The starting design is an antibody Fv set against a DUF7718 domain-containing protein from Candidatus Hakubella thermalkaliphila. Nothing here is measured in a lab: structures and outcomes alike are computed predictions.

Target: MPTQEKWTNRLTHQDRIEVRITKRGKEVLHFSVQYLAEMAGDWKPIMRYDTAHGGPHMDISRPDGTAERRWLKISDPGVALNYAISDIQERWESYRAEYERGRRLK

Starting design: VH: EVQLQESGPGLAKPSQTLSLTCSVTGSSNFFDSWNWIRKFPGNKLEYMGYIRGQGYPYYNPSLKSQISITRDTSKNHYYLQLNSVTTEDTATYYCARANPVKPGLDVWGTGTTVTVSS VL: DIVLTQSPASLPVSLGQRATISCRASKSVEKYSTLYLHWYQQKPGQPPKPLIYLASKLQSGVPARFSGSGSGTDFTLNIHPVEEEDAATYYCQHSGSGPYTFGGGTKLEIK

Numbering is sequential along each chain. H: and L: mark the binder's heavy and light chains, and unprefixed residues are the target's.

The Fv sits along a helical stretch of the target. In CDR-H2, H:R52 forms a salt bridge with D87, H:Y50 hydrogen-bonds to E90, and H:Y56 lies against R91, S94, Y95 and E98. In CDR-H1, H:F30 and H:F31 cover the strand residues M58 and R70, while CDR-L1 meets L81, N82 and S86. Each trial is compared with the baseline, the best design so far.

If you tried H:F30N, what would you anticipate for binding? A large predicted decline. The phenylalanine rests on M58 and R70, and with asparagine the complex cannot be modelled confidently. A small polar amide is probably a poor substitute for a ring against these long side chains.

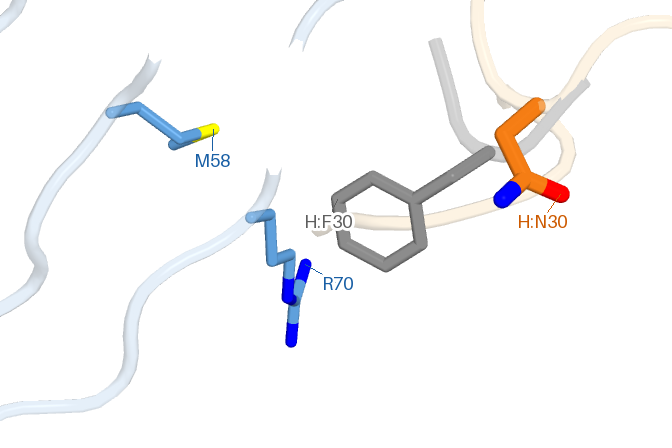
H:F30N beside target M58 and R70, with the old side chain gray, the new one orange and target residues blue. Each close-up shows one of several predicted models, with close polar atoms joined by dashes; the text follows the consensus of the predictions, so the two can differ.

Does H:N29D + L:K31F hurt binding? No, it is predicted to help, and the pair enters the baseline. L:F31 trades lysine's hydrogen bond to S86 for packing against L81, N82 and I85, a largely hydrophobic patch that plausibly suits a ring. In CDR-H1, H:D29 grazes K73, where asparagine had no steady contact. Elsewhere, H:P103 reaches V79 and L:Y32 reaches V28. This trial alone cannot divide the credit.

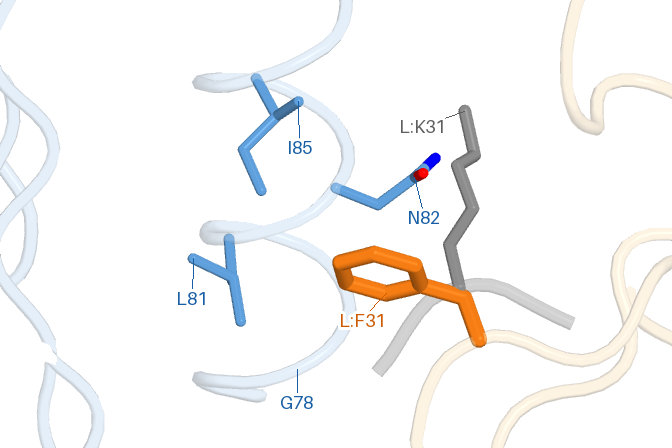
L:K31F near target L81, N82 and I85, with the old binder laid onto the new pose.

Is the H:F30W + H:V101D variant the better binder? Yes, it is predicted better, and both mutations carry forward. Tryptophan keeps the packing on M58 and R70. In CDR-H3, valine only brushed K73 and I74, whereas aspartate rests on I74 and hydrogen-bonds to the side chain and backbone of S75. Those bonds may explain the gain, though the tryptophan could also contribute.

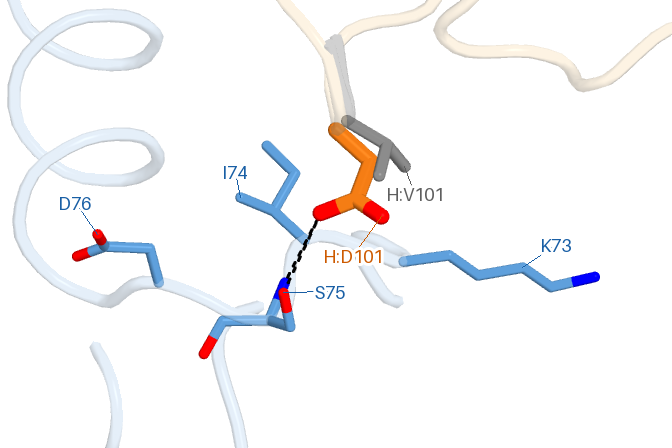
H:V101D with target K73, I74, S75 and D76.

Is H:D101L a neutral change? No, it is predicted to be strongly detrimental. Leucine leans on K73 but gives up I74 and the hydrogen bonds to S75. This target loop appears to reward a hydrogen-bond acceptor over hydrophobic bulk.

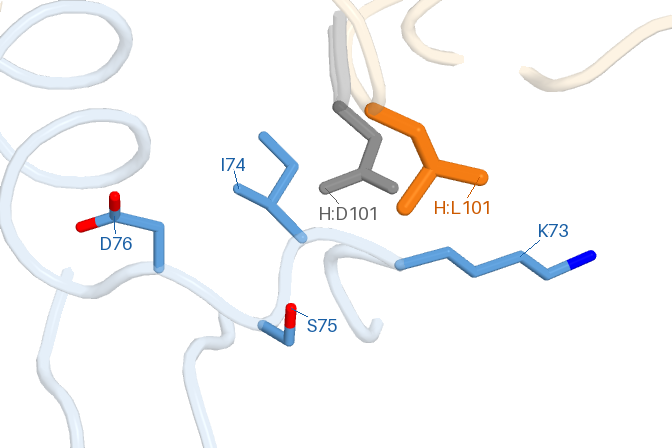
H:D101L with target K73, I74, S75 and D76.

Is binding gained or reduced with L:G96L? Gained, by prediction, so the leucine joins the baseline. This CDR-L3 position goes from no steady contact to a backbone hydrogen bond with N82, and nearby L:Y100 and the backbone of L:G98 now bond to E90. Since the leucine engages through its main chain, replacing flexible glycine may help by settling the loop.

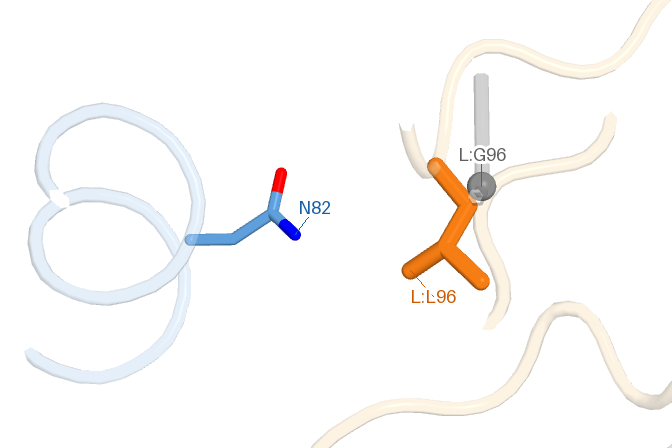
L:G96L beside target N82.

What would you anticipate from H:F31Y + L:L54Q? A predicted decline. H:Y31 keeps L72 and Y83 but exchanges M58 and R70 for K73, suggesting that the added hydroxyl displaces the ring. H:W30 gains contacts with W71 and L72, but the H:D29 salt bridge to K73 goes, as do CDR-H2 hydrogen bonds to Y83 and Y95. In CDR-L2, L:54 only skims V79 with either residue, so tyrosine is the likelier, though unproven, cause.

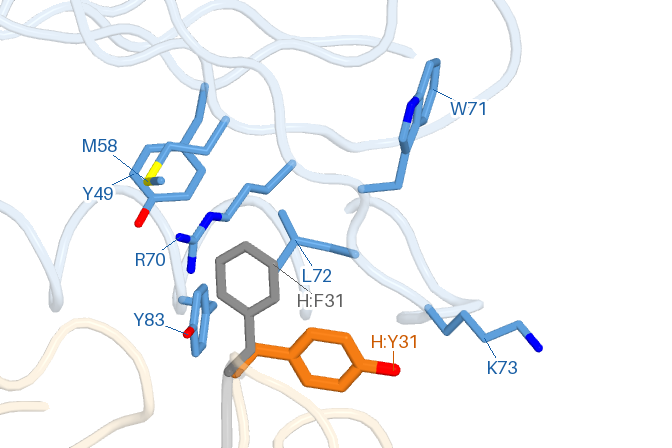
H:F31Y among target M58, R70, L72, K73 and Y83.

Does H:F31Y + L:F31D hurt binding? Yes, the predicted loss is large. No reliable pose emerges, so new contacts cannot be read. Aspartate would put a charge where L:F31 covered L81 and I85, a likely penalty, but its effect cannot be separated from the tyrosine's.

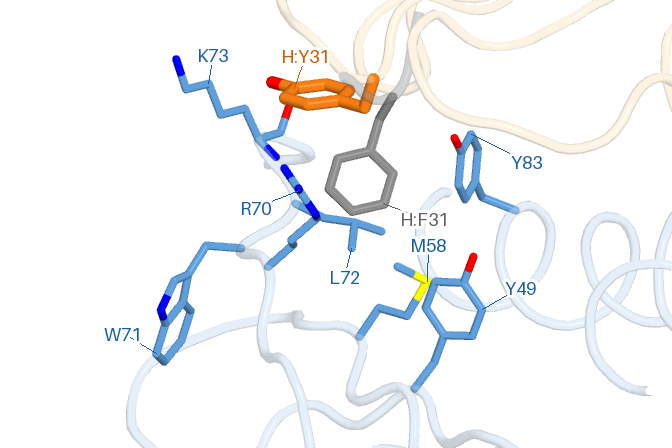
H:F31Y near target M58, R70, L72 and Y83, with the variant laid onto the earlier design's pose.

Is H:R52K + L:Y36F predicted to make the better binder? No, it is comparable, and the baseline stands. Lysine preserves arginine's salt bridge to D87 and its contacts with Y83 and R91. In CDR-L1, L:F36 packs against N82 just as tyrosine did. The positive charge seems to suffice at H:52, and the hydroxyl looks dispensable at L:36.

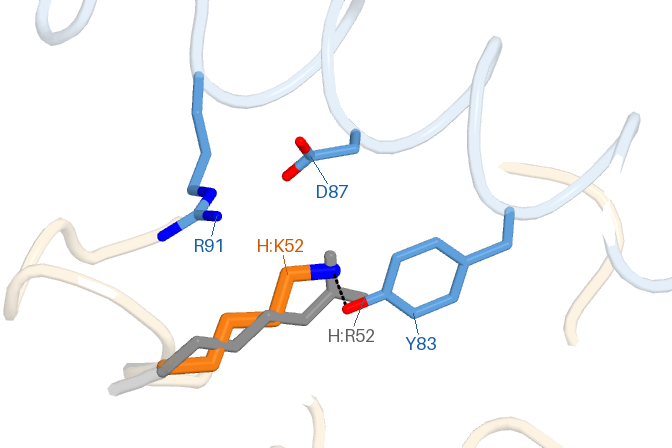
H:R52K with target Y83, D87 and R91.

Is L:F31K neutral for binding? No, predicted binding falls sharply. The restored lysine touches N82 but leaves L81 and I85, while bonds elsewhere to K73, E5 and E90 disappear. This reversal isolates the value of L:F31 and suggests that charge is unwelcome beside the hydrophobic patch.

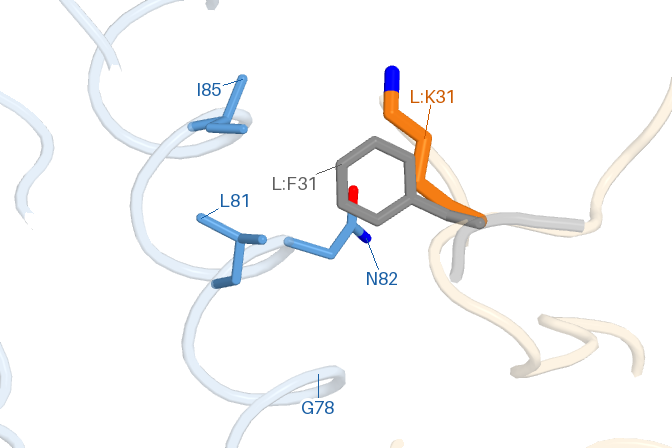
L:F31K with target L81, N82 and I85.

Does L:E30D gain or reduce binding? Neither; the prediction is essentially unchanged, and glutamate stays. The shorter aspartate loses the CDR-L1 salt bridge to K26, while L:S33 picks up a backbone-to-backbone hydrogen bond with that residue. The salt bridge may be worth little, or the new bond may compensate.

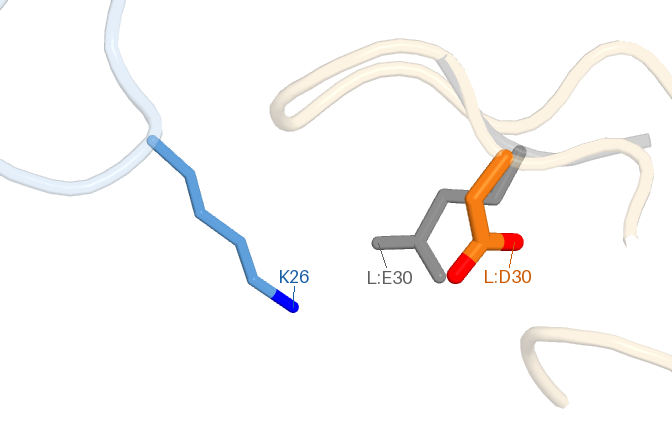
L:E30D beside target K26.

If you tried H:P57T, what would you expect? A steep predicted decline. Proline hardly touches R91, and threonine makes a backbone hydrogen bond to it. However, H:Y56 loses its own backbone bond to R91 and swaps packing on E98 for a hydrogen bond, while H:Q54 releases Y95. Proline's rigid ring probably holds CDR-H2 in shape for its neighbours.

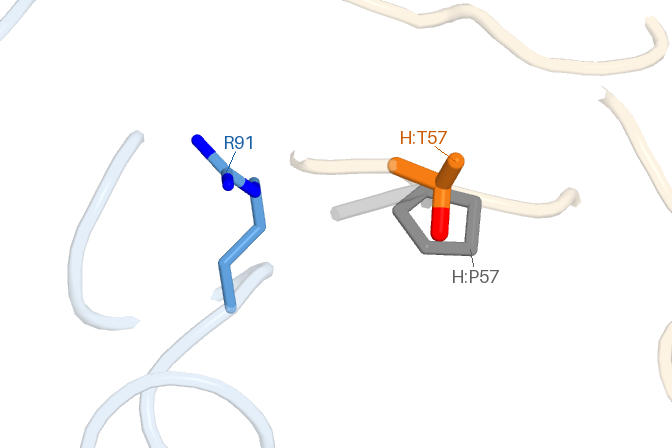
H:P57T beside target R91.

Does H:R52D hurt binding? Yes, severely in the prediction, which yields no trustworthy pose. Arginine paired with D87 and lay against Y83 and R91. Aspartate is much shorter and would probably repel D87, consistent with lysine being tolerated here.

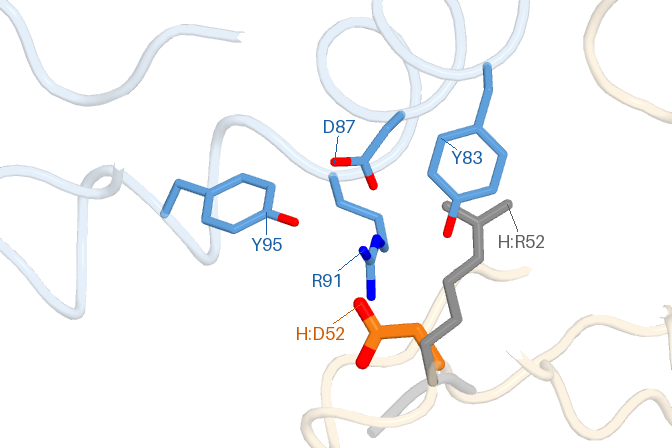
H:R52D near target Y83, D87 and R91, with the variant laid onto the earlier design's pose.

Is the H:W30Y + H:Y50E variant the better binder? No, it is predicted comparable and is not kept. H:Y30 still covers M58 and R70, so another aromatic ring seems to serve. H:E50 replaces the hydrogen bond to E90 with a salt bridge to R91, but brings its negative charge close to E90. Attraction and repulsion may roughly cancel.

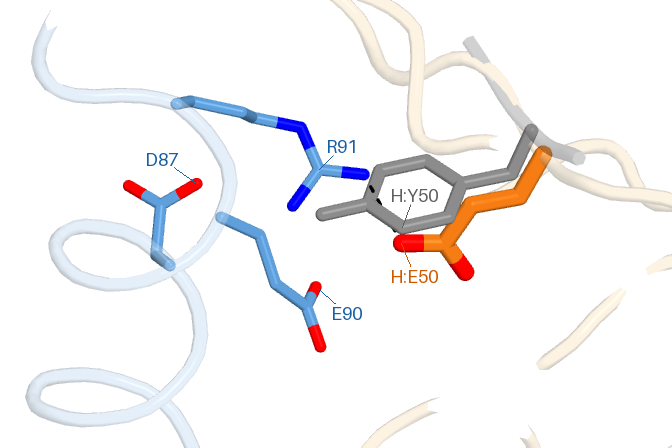
H:Y50E with target D87, E90 and R91.

Is L:Y36K a neutral change? Yes, it is predicted neutral, leaving the baseline as it is. Lysine keeps the packing against N82 and adds a hydrogen bond to it. The position appears tolerant of quite different side chains that can reach this polar residue.

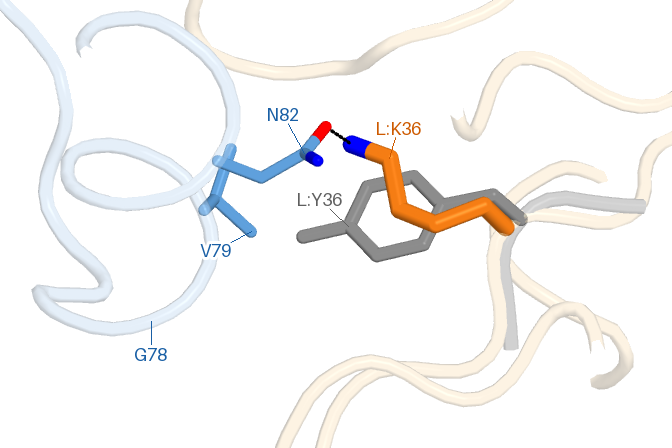
L:Y36K with target G78, V79 and N82.

Is binding gained or reduced with H:Q54K? Neither, according to the prediction, so glutamine stays. Its hydrogen bonds to R91 and Y95 give way to lysine's packing on I60 and salt bridge with E68. One set of partners seems about as useful as the other.

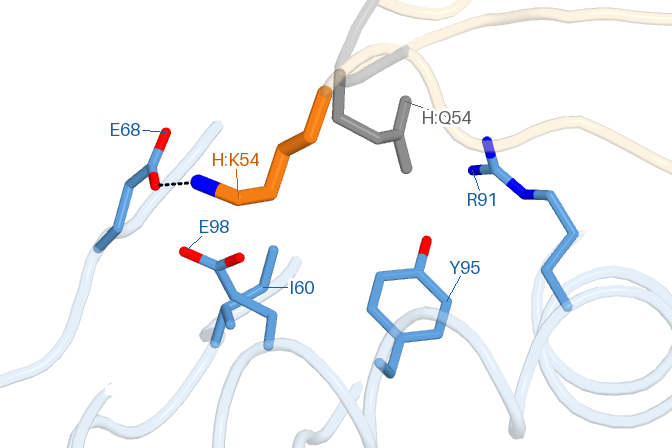
H:Q54K among target I60, E68, R91 and Y95.

What would you anticipate from H:Y56H + L:F31L? Essentially no predicted change, and neither is adopted. Histidine retains tyrosine's contacts with R91, S94 and Y95, and hydrogen-bonds to E98. L:L31 touches only N82, as the lysine did, yet the design holds up. Unless histidine masks a cost, lysine's penalty probably owes more to charge than to lost packing.

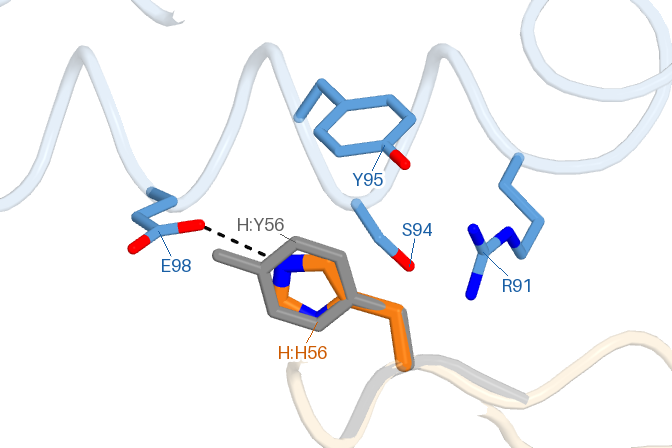
H:Y56H with target R91, S94, Y95 and E98.

Does H:Y56F + L:Y32Q hurt binding? Yes, a large loss is predicted. In CDR-L1, L:Q32 keeps L81 but loses tyrosine's hydrogen bond to E5 and its packing on I21 and V28. H:F56 shifts its packing from R91 to I60, and H:F31 loses M58, R70 and its backbone bond to Y83. Removing the L:32 ring is a plausible cause, but either mutation could be responsible.

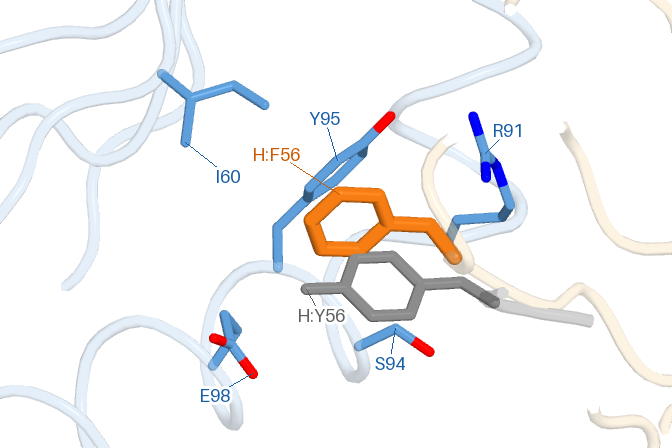
H:Y56F with target I60, R91, S94, Y95 and E98.

The best design overall carries H:N29D + H:F30W + H:V101D + L:K31F + L:G96L. It is predicted to bind far better than the start, with a confidently modelled interface.

Final design: VH: EVQLQESGPGLAKPSQTLSLTCSVTGSSDWFDSWNWIRKFPGNKLEYMGYIRGQGYPYYNPSLKSQISITRDTSKNHYYLQLNSVTTEDTATYYCARANPDKPGLDVWGTGTTVTVSS VL: DIVLTQSPASLPVSLGQRATISCRASKSVEFYSTLYLHWYQQKPGQPPKPLIYLASKLQSGVPARFSGSGSGTDFTLNIHPVEEEDAATYYCQHSLSGPYTFGGGTKLEIK

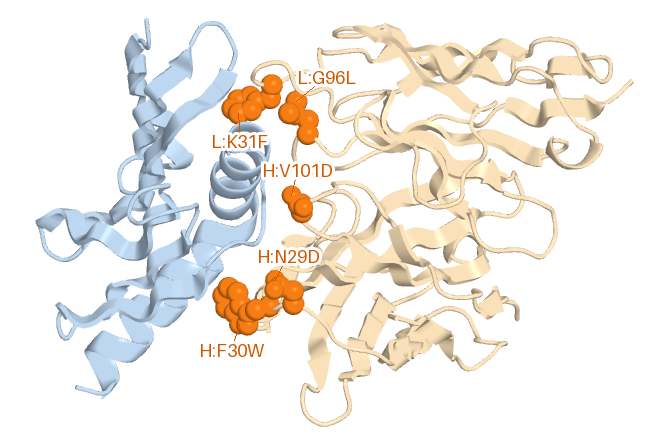
The whole final complex, with the target pale blue, the binder pale orange and side chains that differ from the start as orange spheres.

What does this target want from a binder? The predictions favor an aromatic ring at H:30 over M58 and R70, a long positive side chain at H:52 facing D87, and aspartate at H:101 for S75. They also favor an uncharged hydrophobe, preferably phenylalanine, at L:31 beside L81 and I85. Proline at H:57 and leucine at L:96 appear to help by shaping their loops. H:F31, L:Y32 and a polar ring at H:56 look worth keeping, though they were changed only in pairs. There seems to be more freedom at H:50, H:54, L:30 and L:36.

The predictions argue against a small polar residue at H:30, an acid at H:52, leucine at H:101 and charge at L:31. They also warn against trading away H:P57 for a new hydrogen bond.